The target was an ASCH domain-containing protein, and the binder was an antibody Fv. The site combined an exposed strand, a largely nonpolar patch and loops rich in acidic residues. All structures and binding effects described here were model predictions, and experiments might show something different.

Target sequence: MNILTLSIKQKYFDEILAGKKTHEYREIRPTNAKKYITYLCGGKEYPADAELPEEGEAELKPIKYDAIKLLTGAYTGKRPYIIVEVKNAEAVILTDENGNDIVYEHQGEEYLAAQMDYTLGKILEKHID

Starting Fv: VH: EVQLVESGGGLVQPGGSLRLSCAASGFSFSSIKMNWVRQAPGKGLEWVGQIVTRLSDYTTHYAESVKGRFTISRDDSKNSLYLQMNSLKTEDTAVYYCARGSNWFAPGIRYWGQGTTVTVSS VL: DIVMTQTPLSLSVTPGQPASISCKSSQSLLTKSGRNRLNWVLQKPGQSPQRLIYEASNRFSGVPDRFSGSGSGTDFTLKISRVEAEDVGVYYCMQTYGRLTFGQGTKLEIK

Co-folded model of the target and the binder:
Amino acid sequence: MNILTLSIKQKYFDEILAGKKTHEYREIRPTNAKKYITYLCGGKEYPADAELPEEGEAELKPIKYDAIKLLTGAYTGKRPYIIVEVKNAEAVILTDENGNDIVYEHQGEEYLAAQMDYTLGKILEKHID
Amino acid sequence: EVQLVESGGGLVQPGGSLRLSCAASGFSFSSIKMNWVRQAPGKGLEWVGQIVTRLSDYTTHYAESVKGRFTISRDDSKNSLYLQMNSLKTEDTAVYYCARGSNWFAPGIRYWGQGTTVTVSS
Amino acid sequence: DIVMTQTPLSLSVTPGQPASISCKSSQSLLTKSGRNRLNWVLQKPGQSPQRLIYEASNRFSGVPDRFSGSGSGTDFTLKISRVEAEDVGVYYCMQTYGRLTFGQGTKLEIK
């Protein structure tokens, strides 16, 4: 089982427990992209930090995770967590209110704003104490 | 392989209505904004409008020449983009192209469909 | 909206000779990070448009190296070093800085 580990605010943790929150969203940035996506270029997959042969031809591909381990609570002591099934994962290109691309700059390079959309399934494990 | 296939074109009288469809395959359709672009006979390309993704509330934007008459929609479960055209005018006569926006690295239109022809005449 | 102006609108070229097409925008297409939001698109007779150049000077995969783009800000140029019969068609510049707009097109013909 391939599991992604993330921290989450208590409010959203509780909403998942109650079945009220069925999607988890995470921004994709150059500094964190390696844990969320690979690049598909010319039919081959590359790590998000790899030098690509044809940068303009690459497509984002979500890394396949079976579940997400979500931790909440203070960093001191045991942190409560749940493990929740991932039913689907998409890497979505974002736009501003006018439908224009949103561009981030990182170390002299431009990236379009993107966001992971994880569709959550059933809670597989609860460790709430 | 990215494929975009338009359909629904035909002959219609001024003031009439027509609905175009675009079937998409070979990419994550729901993750990308989509565009309609048209070309009148013997003329250049004209952007018609766009629809963004679900995470941006499927917001639409239109060229002034079609605003209020045309409506863009999408059905992500069917990988399909639509253009509803009402109150058609003779100047709406054109080939209509479905076009996909860019990925993470480069904005712009990277893929075009083959087009579907709309003729508005008496 | 950003107005794109192409010159010339028509160009007749002897095979093997160079061709040059100008595109001017009504405002700068240069981003803060130094990238130009300008593309070139080719429409061959009877075909749909096809991608050619992105960010003013970068060729898409499969585009012959006789095509080159240059320019920055408001002034851009597409050059074909040696025109071939397969290069006939209409060339459009397209900006992606704001709402998509296109130049009027430049029709390239062989003499």

Residues were numbered sequentially along each chain. At the start, heavy-chain CDR-H1 and CDR-H2 lay along the target strand around Val92, heavy-chain Trp104 rested in the nonpolar patch, and light-chain CDR-L1 faced the glutamates around target Glu110.

## Heavy-chain N103F

Asn103 in CDR-H3 hydrogen-bonded to the backbone of target Ala58. The N103F mutant was predicted to bind more weakly than the starting Fv, which remained the working design. Its placement on the target was uncertain, but a phenyl ring could not have kept that bond.

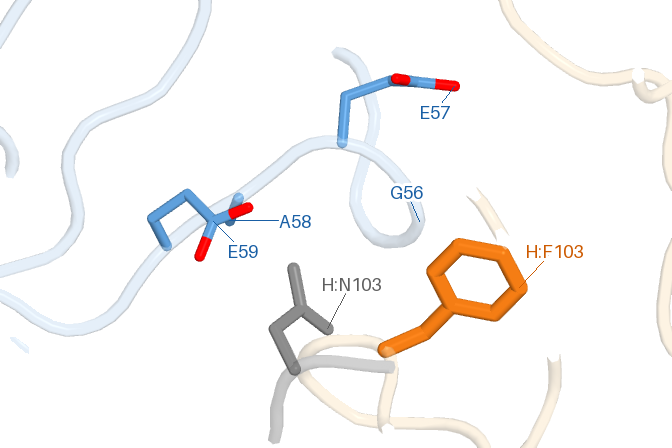
Heavy-chain N103F laid onto the earlier pose, with the old side chain gray, the new one orange and target Gly56 to Glu59 blue. The close-ups each come from a single predicted structure, whose polar contacts are dashed; the text counts only contacts that most of the models share.

## Heavy-chain A106Q

Ala106 in CDR-H3 had no consistent contact with the target. The A106Q mutant performed better than the working design in the predictions and replaced it. Glutamine lay against target Glu57 and Ala58 and hydrogen-bonded to the Ala58 backbone, probably spanning a gap that alanine could not.

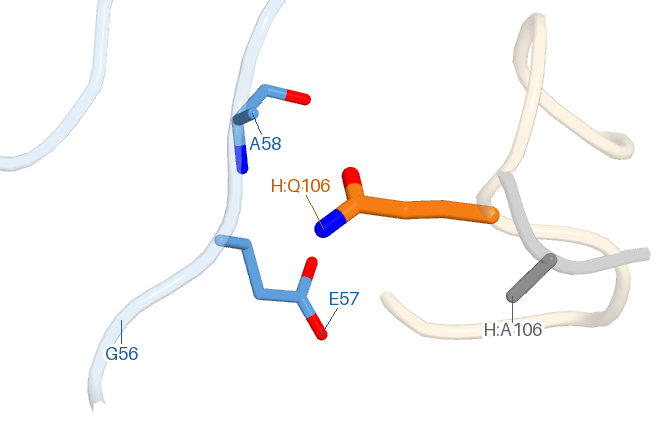
Heavy-chain A106Q beside target Gly56, Glu57 and Ala58.

## Light-chain S33L

Ser33 in CDR-L1 touched target Glu105 and hydrogen-bonded to Glu110. Predicted affinity was roughly maintained after S33L, and serine was kept. Leucine lost the bond but contacted target Glu105, Gly108, Glu109 and Glu110, so broader packing may have offset the loss.

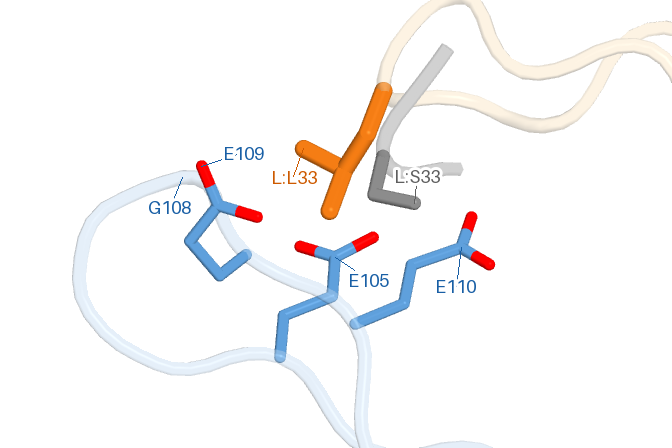
Light-chain S33L among target Glu105, Gly108, Glu109 and Glu110.

## Light-chain R37N

Arg37 in CDR-L1 formed salt bridges with target Asp101 and Glu110. R37N weakened modelled binding and was dropped. Asparagine only grazed Glu110, suggesting that the position needed length and positive charge to engage both carboxylates.

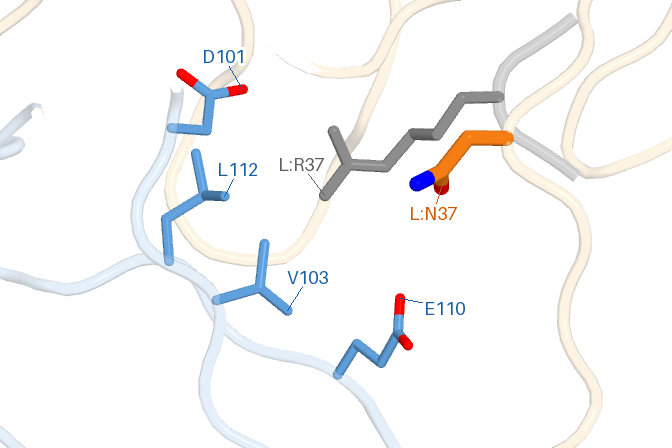
Light-chain R37N with target Asp101, Val103, Glu110 and Leu112.

## Heavy-chain Q106N

Gln106 contacted target Glu57 and bonded to the Ala58 backbone. Introducing Q106N greatly decreased predicted affinity, so glutamine stayed. No reliable binding geometry emerged. The shorter amide may have fallen out of reach, although that alone would not explain so large a loss, since alanine had also lacked these contacts.

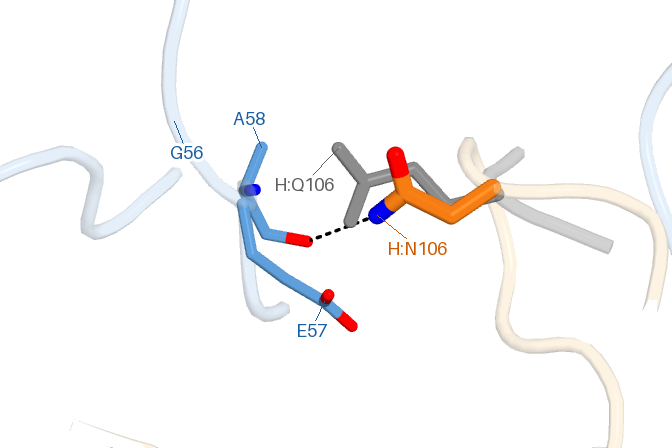
Heavy-chain Q106N near target Gly56, Glu57 and Ala58.

## Light-chain F60Y

Phe60 in CDR-L2 made only glancing contact with target Glu57. The F60Y mutant was computed to bind about as strongly as the working design and was not adopted. Tyrosine stayed equally peripheral, and its hydroxyl apparently found no partner.

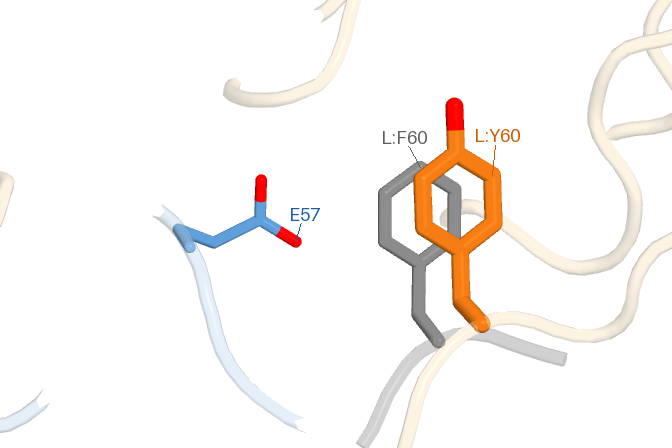
Light-chain F60Y beside target Glu57.

## Light-chain K32R

Lys32 in CDR-L1 made no lasting contact with the target. The K32R mutant was predicted to perform worse than the working design and was set aside. Arginine made no lasting contact either, so the contacts left this result unexplained.

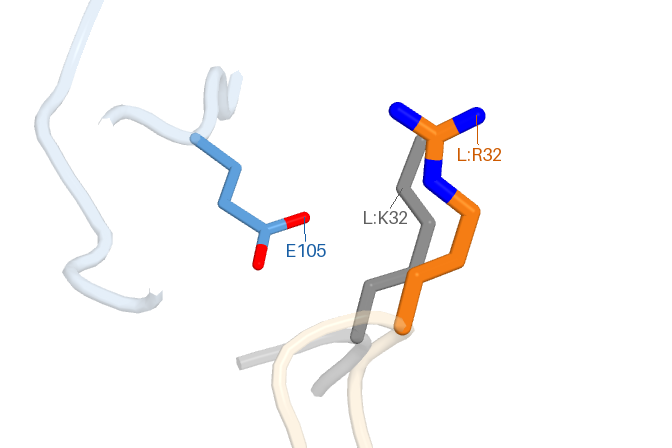
Light-chain K32R with target Glu105.

## Heavy-chain S56T

Ser56 in CDR-H2 hydrogen-bonded to both the backbone and side chain of target Thr95. Computed affinity fell sharply after S56T, and serine was retained. The mutant could not be placed reliably. Threonine preserved the hydroxyl, but its extra methyl group may have crowded a closely fitted site.

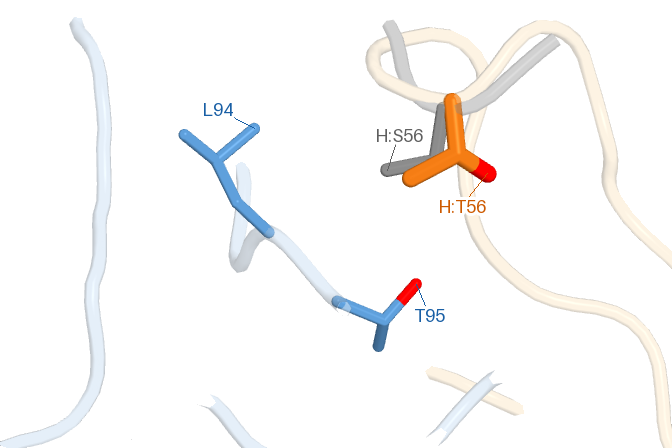
Heavy-chain S56T laid onto the earlier pose, beside target Leu94 and Thr95.

## Heavy-chain Y111D

Tyr111 in CDR-H3 hydrogen-bonded to target Glu57. Y111D greatly weakened predicted binding and was discarded. The resulting complex was uncertain, but aspartate probably both removed a hydrogen-bond donor and brought negative charge toward target Glu57 and Glu59.

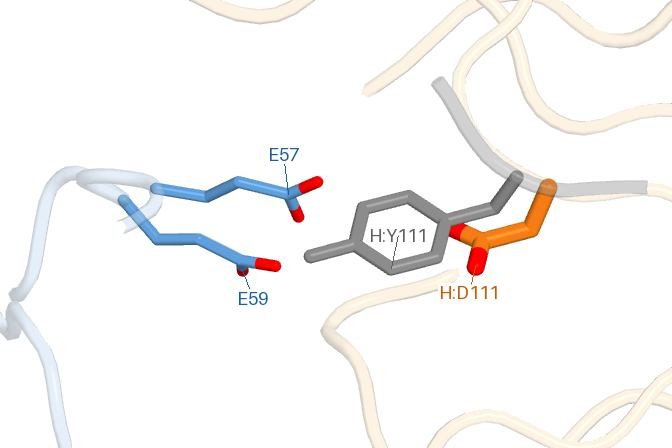
Heavy-chain Y111D near target Glu57 and Glu59.

## Heavy-chain R54Y

Arg54 in CDR-H2 formed a salt bridge with target Asp117. Introducing R54Y increased predicted affinity, and the edit joined A106Q in the working design. Tyrosine hydrogen-bonded to Asp117 while resting against target Val92. The likely advantage was that one side chain served both a polar and a nonpolar neighbor.

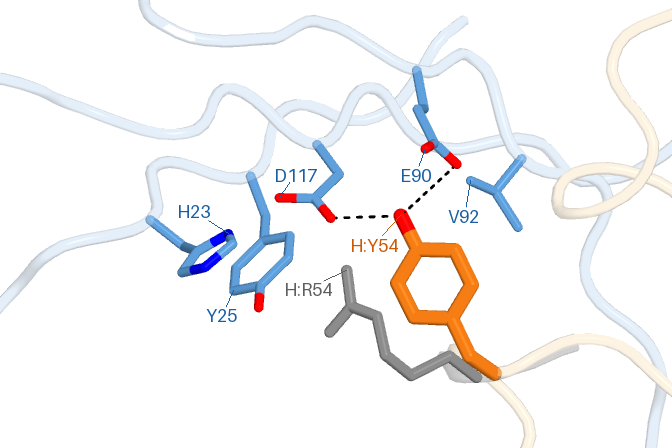
Heavy-chain R54Y with target residues including Tyr25, Val92 and Asp117.

## Heavy-chain N103P

In the working design, Asn103 now hydrogen-bonded to target Glu59. The N103P mutant was predicted to bind far more weakly and was not kept. Proline touched target Glu57 but lost the hydrogen bond, and the salt bridge from heavy-chain Arg110 to Glu57 disappeared. Like phenylalanine, proline lacked the polar group this position seemed to need, and its ring may also have strained the loop.

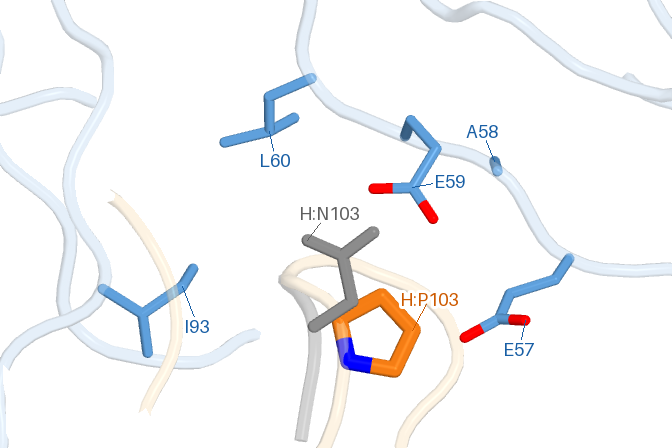
Heavy-chain N103P beside target Glu57 to Leu60 and Ile93.

## Heavy-chain T53H

Thr53 in CDR-H2 sat against target Val92 and hydrogen-bonded to the Ile93 backbone. In the predictions, the T53H mutant performed far worse than the working design, which kept threonine. No dependable pose was found. The imidazole ring was plausibly too bulky so close to the strand.

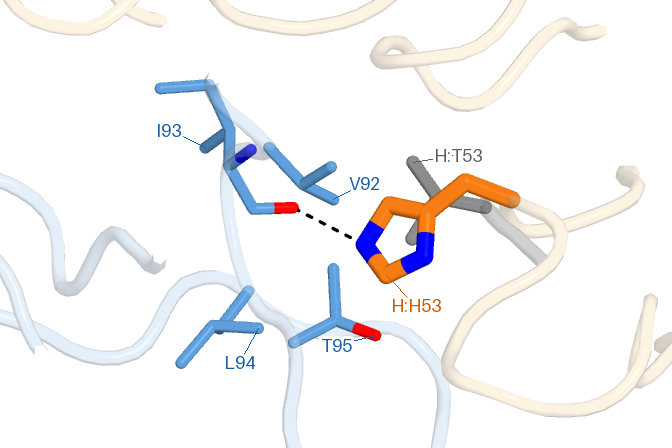
Heavy-chain T53H alongside target Val92 to Thr95.

## Light-chain R35K

Arg35 in CDR-L1 formed a salt bridge with target Glu109, bonded to the Gly108 backbone and touched Glu110. Predicted affinity increased after R35K, and the edit was carried forward. Lysine kept the salt bridge and lay against both glutamates. Its slimmer cationic tip may have fitted better, although contacts also shifted elsewhere and the cause remained unclear.

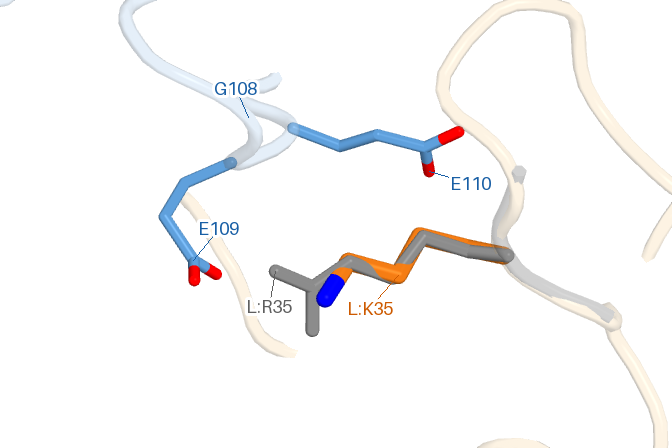
Light-chain R35K beside target Gly108, Glu109 and Glu110.

## Heavy-chain F105M

Phe105 in CDR-H3 contacted target Tyr39, Glu55, Ala58 and Tyr111. F105M strengthened modelled binding and entered the working design. Methionine touched only target Tyr111, but neighboring heavy-chain Trp104 gained packing against target Ala33 and Ile37 while losing a hydrogen bond to Tyr39. The flexible side chain may have let the tryptophan settle more snugly.

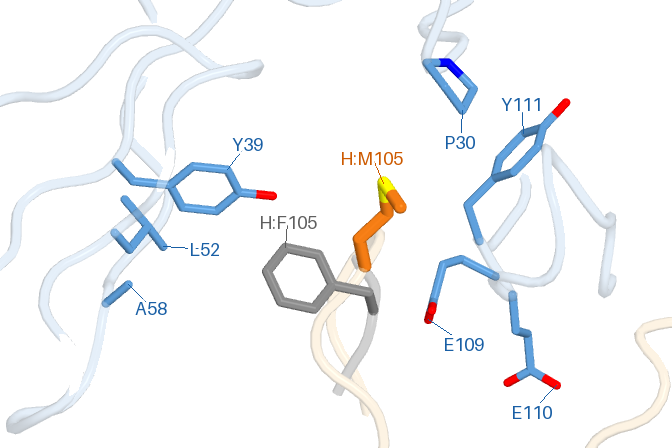
Heavy-chain F105M with target residues including Tyr39, Ala58 and Tyr111.

## Heavy-chain S102F

Ser102 in CDR-H3 lightly brushed target Ile93, Asp101 and Leu112. Introducing S102F greatly decreased computed affinity, and the edit was rejected. Phenylalanine pressed against target Asp101, while heavy-chain Val52 and Trp104 lost contact with target Thr95 and Pro30, respectively. A large nonpolar ring beside a carboxylate probably disturbed the surrounding fit.

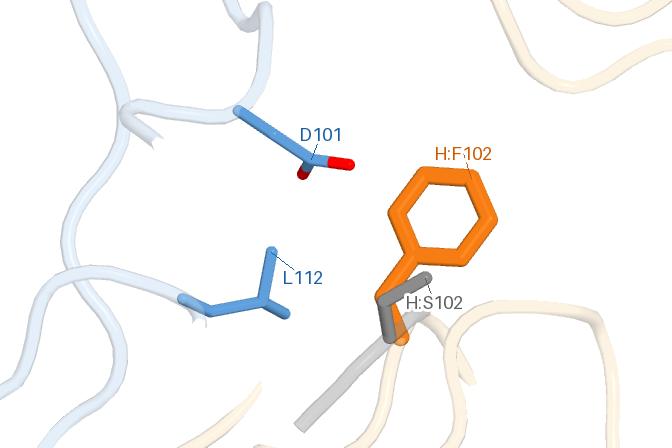
Heavy-chain S102F near target Asp101 and Leu112.

## The final design

The best design of the series carried heavy-chain R54Y, F105M and A106Q with light-chain R35K. It was predicted to bind far better than the starting Fv, and its interface was modelled with confidence.

Final Fv: VH: EVQLVESGGGLVQPGGSLRLSCAASGFSFSSIKMNWVRQAPGKGLEWVGQIVTYLSDYTTHYAESVKGRFTISRDDSKNSLYLQMNSLKTEDTAVYYCARGSNWMQPGIRYWGQGTTVTVSS VL: DIVMTQTPLSLSVTPGQPASISCKSSQSLLTKSGKNRLNWVLQKPGQSPQRLIYEASNRFSGVPDRFSGSGSGTDFTLKISRVEAEDVGVYYCMQTYGRLTFGQGTKLEIK

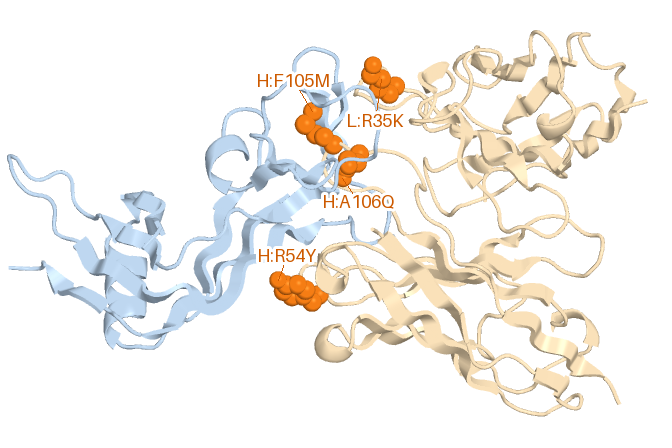
The final complex, with the target pale blue, the binder pale orange and the side chains that differed from the start as orange spheres.

## What the target favored

Along the target strand and adjoining loop from Val92 to Thr95, the predictions favored small hydroxyl residues, specifically heavy-chain Thr53 and Ser56, with heavy-chain Tyr54 reaching both target Val92 and Asp117. Heavy-chain Trp104 occupied the nonpolar patch, although no edit tested it, and methionine suited the next position better than phenylalanine.

Around target Glu57 to Glu59, the predictions favored hydrogen-bond donors: heavy-chain Asn103, Gln106 and Tyr111. Target Asp101, Glu109 and Glu110 were best met by long, positively charged side chains, light-chain Arg37 and Lys35. Lysine was also preferred to arginine at light-chain position 32, for no evident reason.

The changes to avoid were added bulk at heavy-chain positions 53, 56 and 102, nonpolar rings at 103, a shorter side chain at 106, negative charge at 111, and loss of the long cation at light-chain position 37.